An arginine closes the chain of the target, a DUF1499 domain-containing protein from the PVC group, and lies beside a site made mostly of loops, with a few helix and strand residues. The binder is a 122-residue nanobody, numbered sequentially along its chain. Every structure and every effect on binding here comes from computation, and none is measured.

Target sequence: MCAQTFNSSRGVGLHDGRLTPCPSSPNCVCSQDADAAHAIAPLAFRGTAADAMRVLKQVLAGQPRVRVISETPNYLHAEFRTPLCRFVDDVEFLVMESEHVIHVRSASRVGYSDLGTNRRRVEALRREFAAVNR

Starting nanobody: QVQLQESGGGLVQAGGSLRLSCAAAGRIDSISLMGWFRQAPGKEREFVGTMLWGDGITYYADSVKGRFIISRDNAKNTVYLQMNSLKPEDTAVYYCAAYVVDASRGGSKFYWGQGTQVTVSS

Predicted starting complex, target first:
């Protein structure tokens, strides 16, 4: 029941060192996108990229129904599942030292409208990250 | 289009102080964060500090913590860097940077200023 088994075509992963631009559907936000429908602010961090990744993992561990799928020194992909596991959202983080931010992409695997869920998730994560990273 | 304009750089003796300012101009819907980087000759540009615009929370690089203070003037979309107890190793070009939502285009972007030179003599 909890498995979302099919839709991996939403562009998870890095391409030329960048997050994938959001598709035209409104159920995606990305801090590397410039258009208003998909753009969102990145997360600010203090310290090193390694410190940022450590704090990020701490924040994610405190979230319900989150599973880290892959990780490198500057990139992390996690799945967020709704209660009853009906939907899976992919959330990706890319630490960009040149801008001293963590870029973020949050996208639903299925559907068209997310009713603002991906945007609200990123905004909540930014708040929690800032609270831990004081 | 948004532009960042720095001012306040110059030559100062070690132990002295300088205050940099950076104003954001253009069609701005909101500012998410605004802060400072620096680049010494022959080195990569490095983070100095930033302010999260909504809450006023500041982050600093360890090398400047306790000596540099970021403040703002919301009415002018301006961030300041008060640099105290300056050392020769603080010599660099200081860049303002901001993540800003452009109201006229509906998008957002990381913007860089042109830089202002700070030179600390011993």
């Amino acid at each position: 029941m909890c498995a979302q088994t099919f839709n991996s075509s939403r562009g998870v992963g890095l391409h030329d060192g960048r997050l994938t631009p959001c598709p035209s559907s409104p159920n995606c936000v990305c801090s590397q996108d410039a258009d208003a429908a998909h753009a969102i602010a990145p997360l600010a961090f203090r310290g090193t990229a390694a410190d940022a990744m450590r704090v990020l993992k701490q924040v994610l561990a405190g979230q319900p129904r989150v599973r880290v799928i892959s990780e490198t020194p500057n990139y992390l992909h996690a799945e967020f599942r709704t209660p009853l596991c009906r939907f899976v959202d992919d959330v990706e983080f890319l630490v960009m030292e040149s801008e001293h931010v963590i870029h973020v992409r949050s996208a639903s695997r299925v559907g068209y409208s997310d009713l603002g869920t991906n945007r609200r998730r990123v905004e909540a994560l930014r708040r929690e990250f800032a609270a831990v990273n004081r | 289009q948004v532009q960042l304009q720095e001012s306040g750089g110059g030559l100062v003796q070690a132990g002295g102080s300088l205050r940099l300012s950076c104003a954001a101009a253009g069609r701005i819907d909101s500012i998410s964060l605004m802060g400072w980087f620096r680049q010494a000759p022959g080195k990569e540009r490095e983070f100095v500090g930033t302010m999260l615009w909504g809450d006023g929370i500041t982050y600093y690089a360890d090398s400047v913590k306790g000596r540099f203070i970021i403040s703002r003037d919301n009415a002018k979309n301006t961030v300041y860097l008060q640099m105290n107890s300056l050392k020769p190793e603080d010599t660099a070009v200081y860049y303002c940077a901001a993540y800003v939502v452009d109201a006229s285009r509906g998008g957002s972007k990381f913007y860089w200023g042109q830089g202002t030179q700070v030179t600390v003599s011993s």

At the start, the binder's CDR2 residue Tyr59 lies across target Ala44, Phe45 and Arg46. In CDR3, Tyr99 hydrogen bonds to the backbone of target Ser31, and Phe110 rests against target Glu99. Each trial is compared with the baseline, the best design so far.

Trial 1 introduces S32T and D55N, and this binder is predicted to underperform the baseline by a wide margin. Ser32 in CDR1 only grazes target Ala41, and Asp55 in CDR2 has no steady partner. The variant has no reliable placement on the target, so the loss cannot be assigned to either the added methyl group or the removed charge.

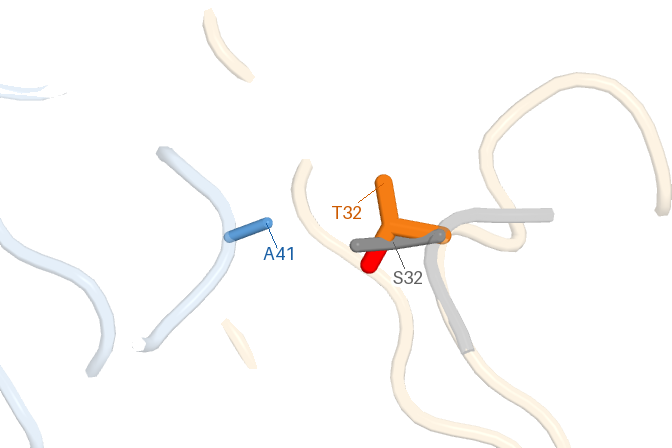
S32T near target Ala41, overlaid on the earlier pose, with the old side chain gray, the new one orange and the target blue. The close-ups each come from a single predicted structure, whose polar contacts are dashed; the description keeps to bonds found in a majority of the models.

In trial 2 the binder acquires D102G, and the complex is predicted to be much more stable. Asp102 in CDR3 has no lasting target contact, while Gly102 brushes target Ala36 and binder Phe110 gains packing against target Val101. Removing the side chain probably lets the loop settle more easily beside the target. D102G enters the baseline.

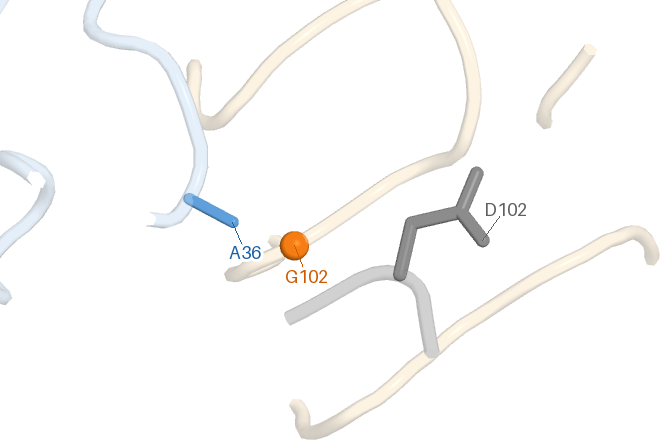
D102G beside target Ala36.

Trial 3 tests I57Y, which is predicted to hinder binding severely. Ile57 in CDR2 makes no steady contact, and with the larger tyrosine no dependable complex emerges. The contacts do not explain the loss, and the baseline stands.

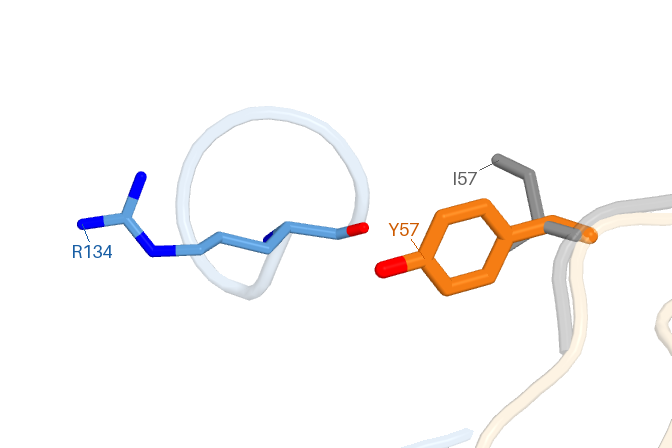
I57Y near target Arg134, overlaid on the earlier pose.

The sequence containing F110G, trial 4, is expected to bind more loosely. Phe110 packs against target Glu99 and Val101, whereas glycine hardly reaches Glu99. The binder shifts, and its Tyr99 moves onto those two residues but gives up the hydrogen bond to target Ser31. Binder Ser108 also loses a backbone bond to target Ala34. The ring at 110 seems to hold CDR3 in register.

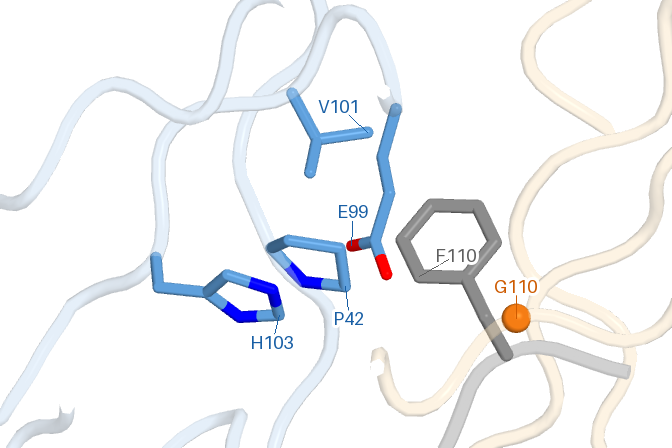
F110G with target Pro42, Glu99, Val101 and His103.

Trial 5 pairs Y59A with G102R and gives a large predicted affinity loss, with no credible pose. Alanine removes the ring that covers target Ala44, Phe45 and Arg46, while arginine puts a long, charged chain where glycine skims target Ala36. Either mutation could be responsible.

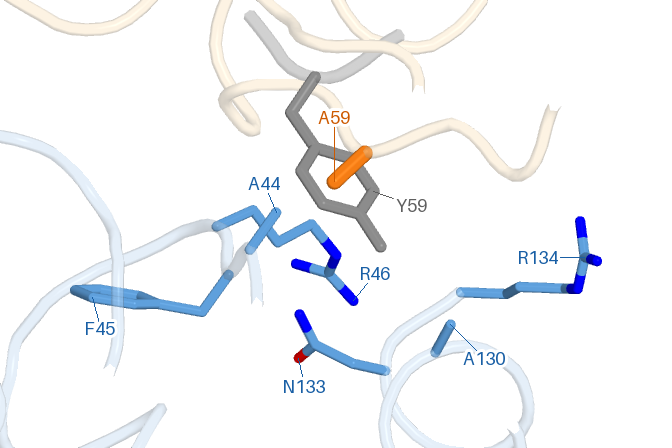
Y59A with target Ala44, Phe45, Arg46 and Arg134.

In trial 6, the binder bearing Y99N is predicted to fall short of the baseline. Tyr99 bonds to the backbone of target Ser31 and packs against Ser31, Ala41 and Pro42. Asparagine retains only the Pro42 contact. Binder Ser108 takes over bonding to Ser31, and Gly107 replaces it at target Ala34, but Phe110 loses target Val101. A short amide apparently cannot supply both the reach and the flat surface of tyrosine.

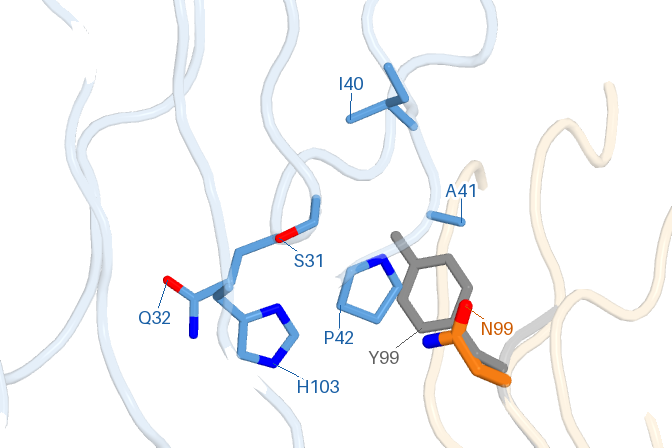
Y99N with target Ser31, Ala41, Pro42 and His103.

With I57Y and V101L together in trial 7, the modelled complex is more stable. Tyr57 now packs against target Arg134, which Ile57 does not reach. In CDR3, Val101 only grazes target Ala39, whereas the longer Leu101 packs against Ala39, Ile40 and Ala41, a good nonpolar match. Since I57Y alone fares badly on the same baseline, leucine is what makes the tyrosine workable, though its effect without the tyrosine is untested. Both mutations are carried forward.

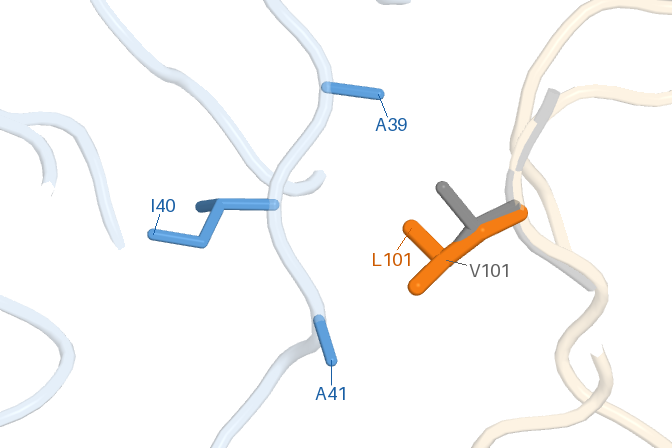
V101L with target Ala39, Ile40 and Ala41.

Trial 8 makes F110W, which is predicted to help binding. Phenylalanine packs against target Glu99 and Val101. Tryptophan gives up the valine but keeps the glutamate and adds a hydrogen bond to it, as its ring NH allows. Binder Tyr59 gains a hydrogen bond to target Arg134 and Tyr99 reaches target His103, while Phe37 loses target His100 and Leu101 loses target Ala39. A large ring that also donates a hydrogen bond seems well suited to this acidic spot. F110W joins the baseline.

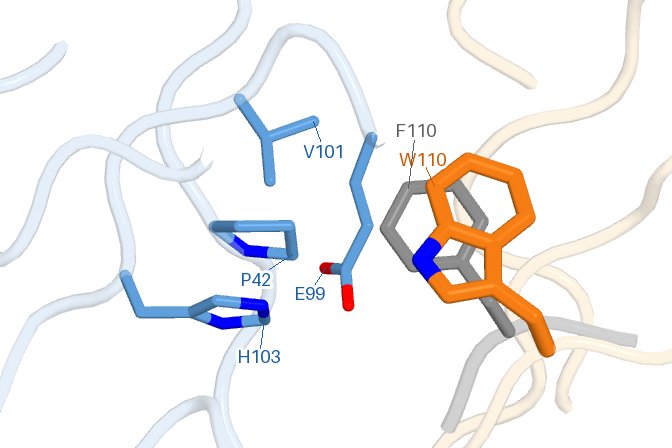
F110W with target Pro42, Glu99, Val101 and His103.

The sequence with Y99D, trial 9, is predicted to bind far more loosely. Tyr99 bonds to target Ser31 and packs against Pro42 and His103, and the aspartate variant finds no trustworthy pose. Aspartate is short like asparagine, and its charge, which is costly to bury, may explain the larger loss.

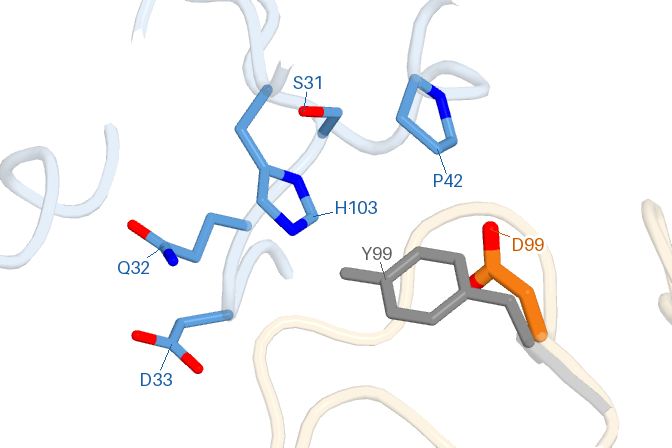
Y99D near target Ser31, Pro42 and His103, overlaid on the earlier pose.

Trial 10, G102Q, brings a steep drop in predicted affinity. Gly102 lightly touches target Ala34, Asp35, Ala36 and Ala39. Glutamine packs against Ala36 alone, and binder Ser108 loses its backbone bond to target Asp33. The side chain may disturb the way the two loops lie together.

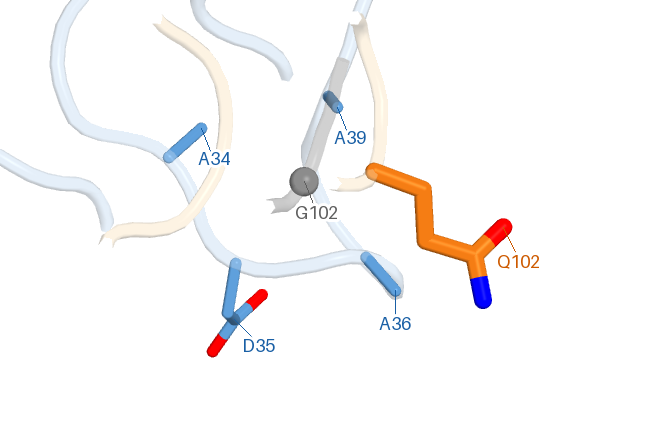
G102Q with target Ala34, Asp35, Ala36 and Ala39.

The binder bearing G106N in trial 11 is predicted to perform far below the baseline. Gly106 in CDR3 brushes target Asp33, and asparagine brushes Ala34 instead. The pose shifts, and although Trp110 gains target Val101, CDR2 lets go of target Arg134: the Asp55 salt bridge, the Tyr57 packing and the Tyr59 hydrogen bond all disappear. Glycine may permit a turn that positions the whole binder.

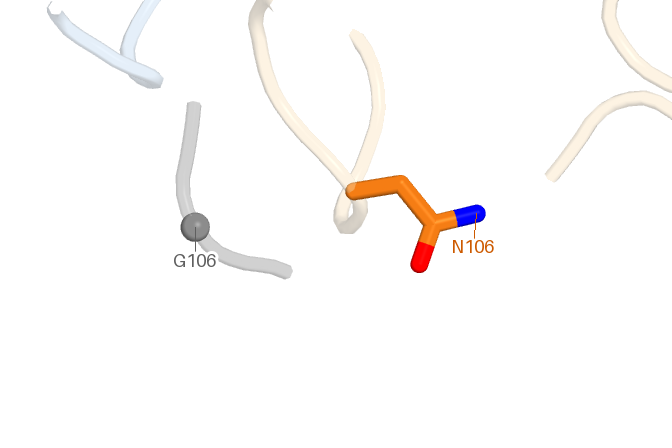
G106N with the old binder overlaid on the new pose, and no target residue near enough to draw.

When the binder acquires G106D and S108G in trial 12, the complex is expected to be far less stable. Gly106 sits by target Asp33, and Ser108 makes backbone bonds to Asp33 and Ala34, plus a further hydrogen bond to the Ala34 backbone. No convincing pose remains. Charge repulsion or a more flexible loop could be at fault, but the mutations are not separated here.

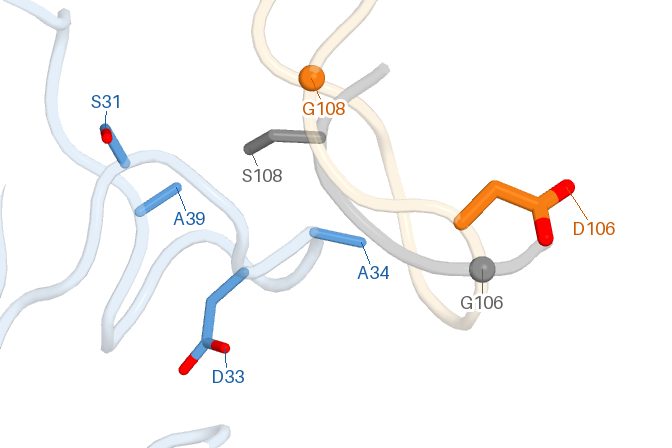
S108G and G106D with target Ser31, Asp33, Ala34 and Ala39.

In trial 13, Y59R is predicted to hinder binding greatly. Tyr59 packs against target Ala44, Phe45, Arg46 and Arg134 and hydrogen bonds to the last of these. The variant cannot be placed reliably. Like alanine, arginine lacks the aromatic ring, and it also brings a positive charge near two target arginines, which probably adds to the cost.

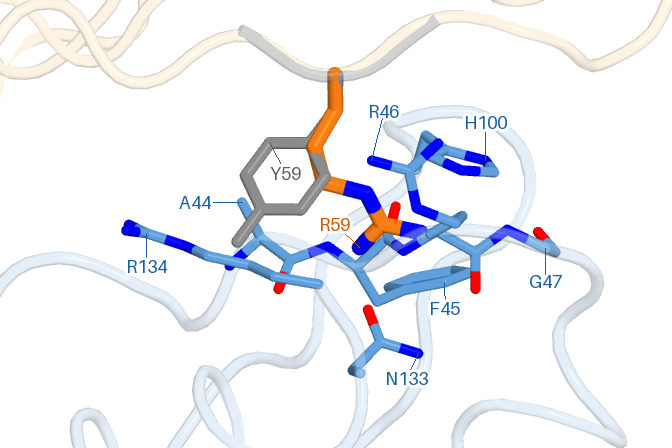
Y59R near target Ala44, Phe45, Arg46 and Arg134, overlaid on the earlier pose.

The sequence containing G102E, trial 14, binds much more loosely in the prediction. Of glycine's light contacts with target Ala34, Asp35, Ala36 and Ala39, glutamate keeps only Ala36. Repulsion from Asp35 is possible, but neutral glutamine also fares very poorly, so bulk is the likelier shared cause.

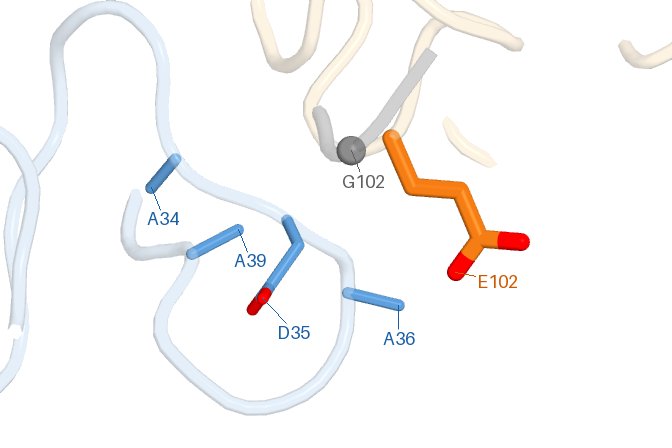
G102E with target Ala34, Asp35, Ala36 and Ala39.

For S108M, trial 15, the result is a large loss of predicted affinity. Ser108 ties CDR3 to the backbone of target Asp33 and Ala34, and methionine leaves no well-defined complex. A long side chain without a hydroxyl probably fits poorly where two backbones meet so closely.

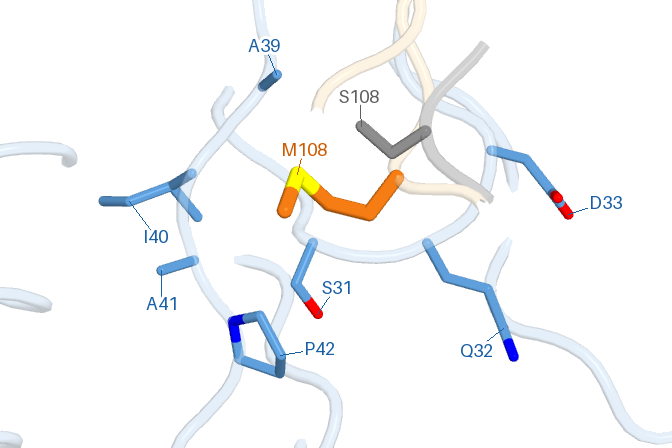
S108M near target Ser31, Asp33 and Ala39, overlaid on the earlier pose.

In trial 16 the binder bearing G102P is computed to underperform the baseline. Proline packs against target Asp35, Ala36 and Ala39, which glycine merely skims. Binder Ser108 trades its backbone-to-backbone bond with target Asp33 for other hydrogen bonds to the Ser31 and Asp33 backbones. The compact ring costs less than glutamine or glutamate, but its extra packing apparently does not make up for disturbing the loop.

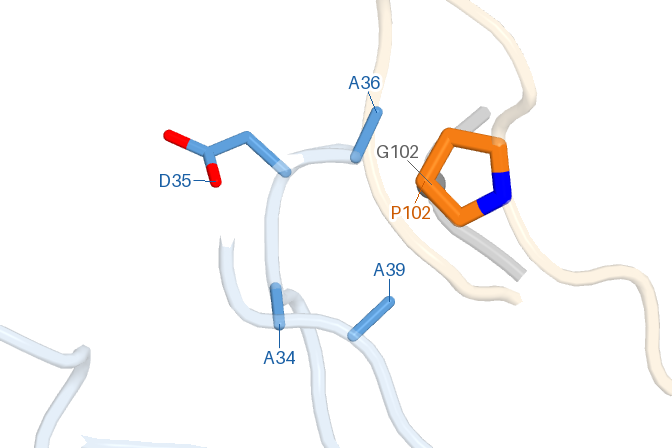
G102P with target Asp35, Ala36 and Ala39.

With Y57E and G107Y in trial 17, the complex is predicted to be about as stable as before. Tyr107 in CDR3 packs against target Asp33, Ala34 and Asp35, which glycine only brushes. Position 57 exchanges packing on target Arg134 for a salt bridge to Arg46, and the binder's Thr58 backbone also bonds to Arg46. Binder Asp55 and Tyr59 lose their hold on Arg134. Gains and losses appear to cancel, and neither mutation is kept.

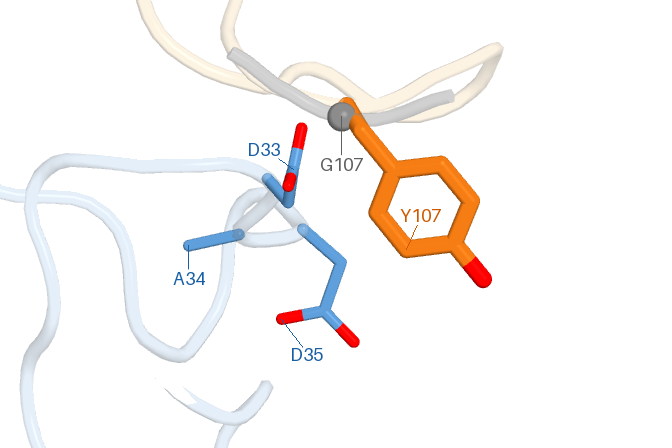
G107Y with target Asp33, Ala34 and Asp35.

Trial 18 tests Y57E alone, and it is predicted to be roughly binding-neutral. Glu57 forms a salt bridge with target Arg134 in place of the tyrosine's packing. Binder Thr58 again bonds to target Arg46, and Asp55 and Tyr59 again lose Arg134. A ring and a carboxylate seem to be comparable ways to engage these arginines. The similar result in trial 17 suggests that G107Y adds little alongside Glu57. The baseline stays.

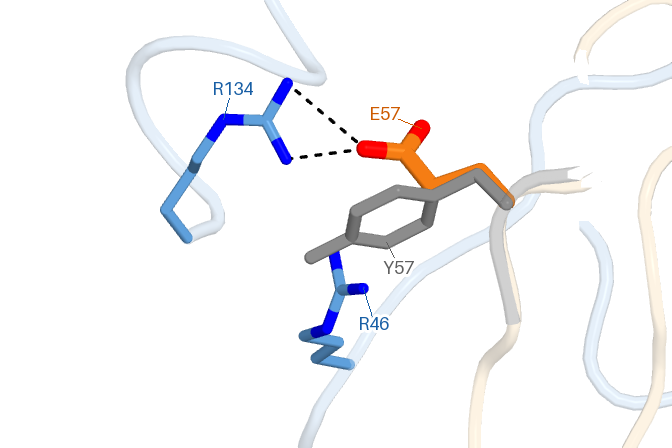
Y57E with target Arg46 and Arg134.

The best design overall is the one from trial 8, carrying I57Y, V101L, D102G and F110W. It is predicted to bind far better than the starting nanobody, with a confidently modelled interface.

Final sequence: QVQLQESGGGLVQAGGSLRLSCAAAGRIDSISLMGWFRQAPGKEREFVGTMLWGDGYTYYADSVKGRFIISRDNAKNTVYLQMNSLKPEDTAVYYCAAYVLGASRGGSKWYWGQGTQVTVSS

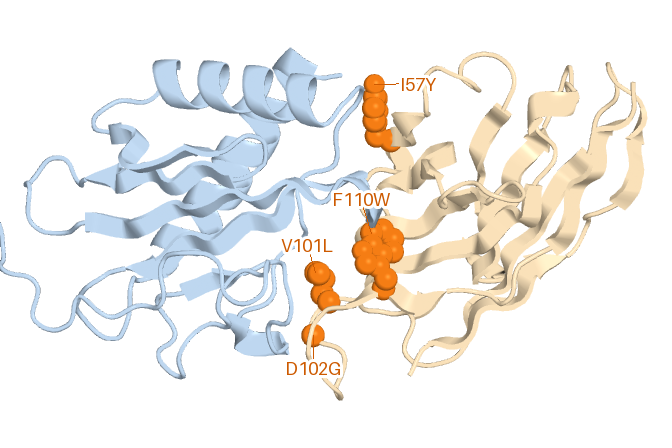
The final complex, with the target pale blue, the binder pale orange and the side chains that differ from the start as orange spheres.

Against this target, the predictions favor three aromatic anchors on the binder. Tyr59 covers the target's Ala44 to Arg46 stretch and bonds to Arg134. Tyr99 spans the Ser31 backbone, Pro42 and His103, and Trp110 offers both packing and a hydrogen bond to Glu99. They also favor nonpolar leucine at binder position 101, against target Ile40 and Ala41, together with tyrosine or glutamate at 57. In the best design, binder Asp55 completes the set of contacts around target Arg134.

Along the target's Asp33 to Ala36 loop, the predictions favor small binder residues that let the backbones meet: glycine at 102 and 106, and serine at 108. They disfavor side chains at those two glycines, bulk at 108, the loss of any aromatic anchor, and a positive charge at 59 facing the target's arginines.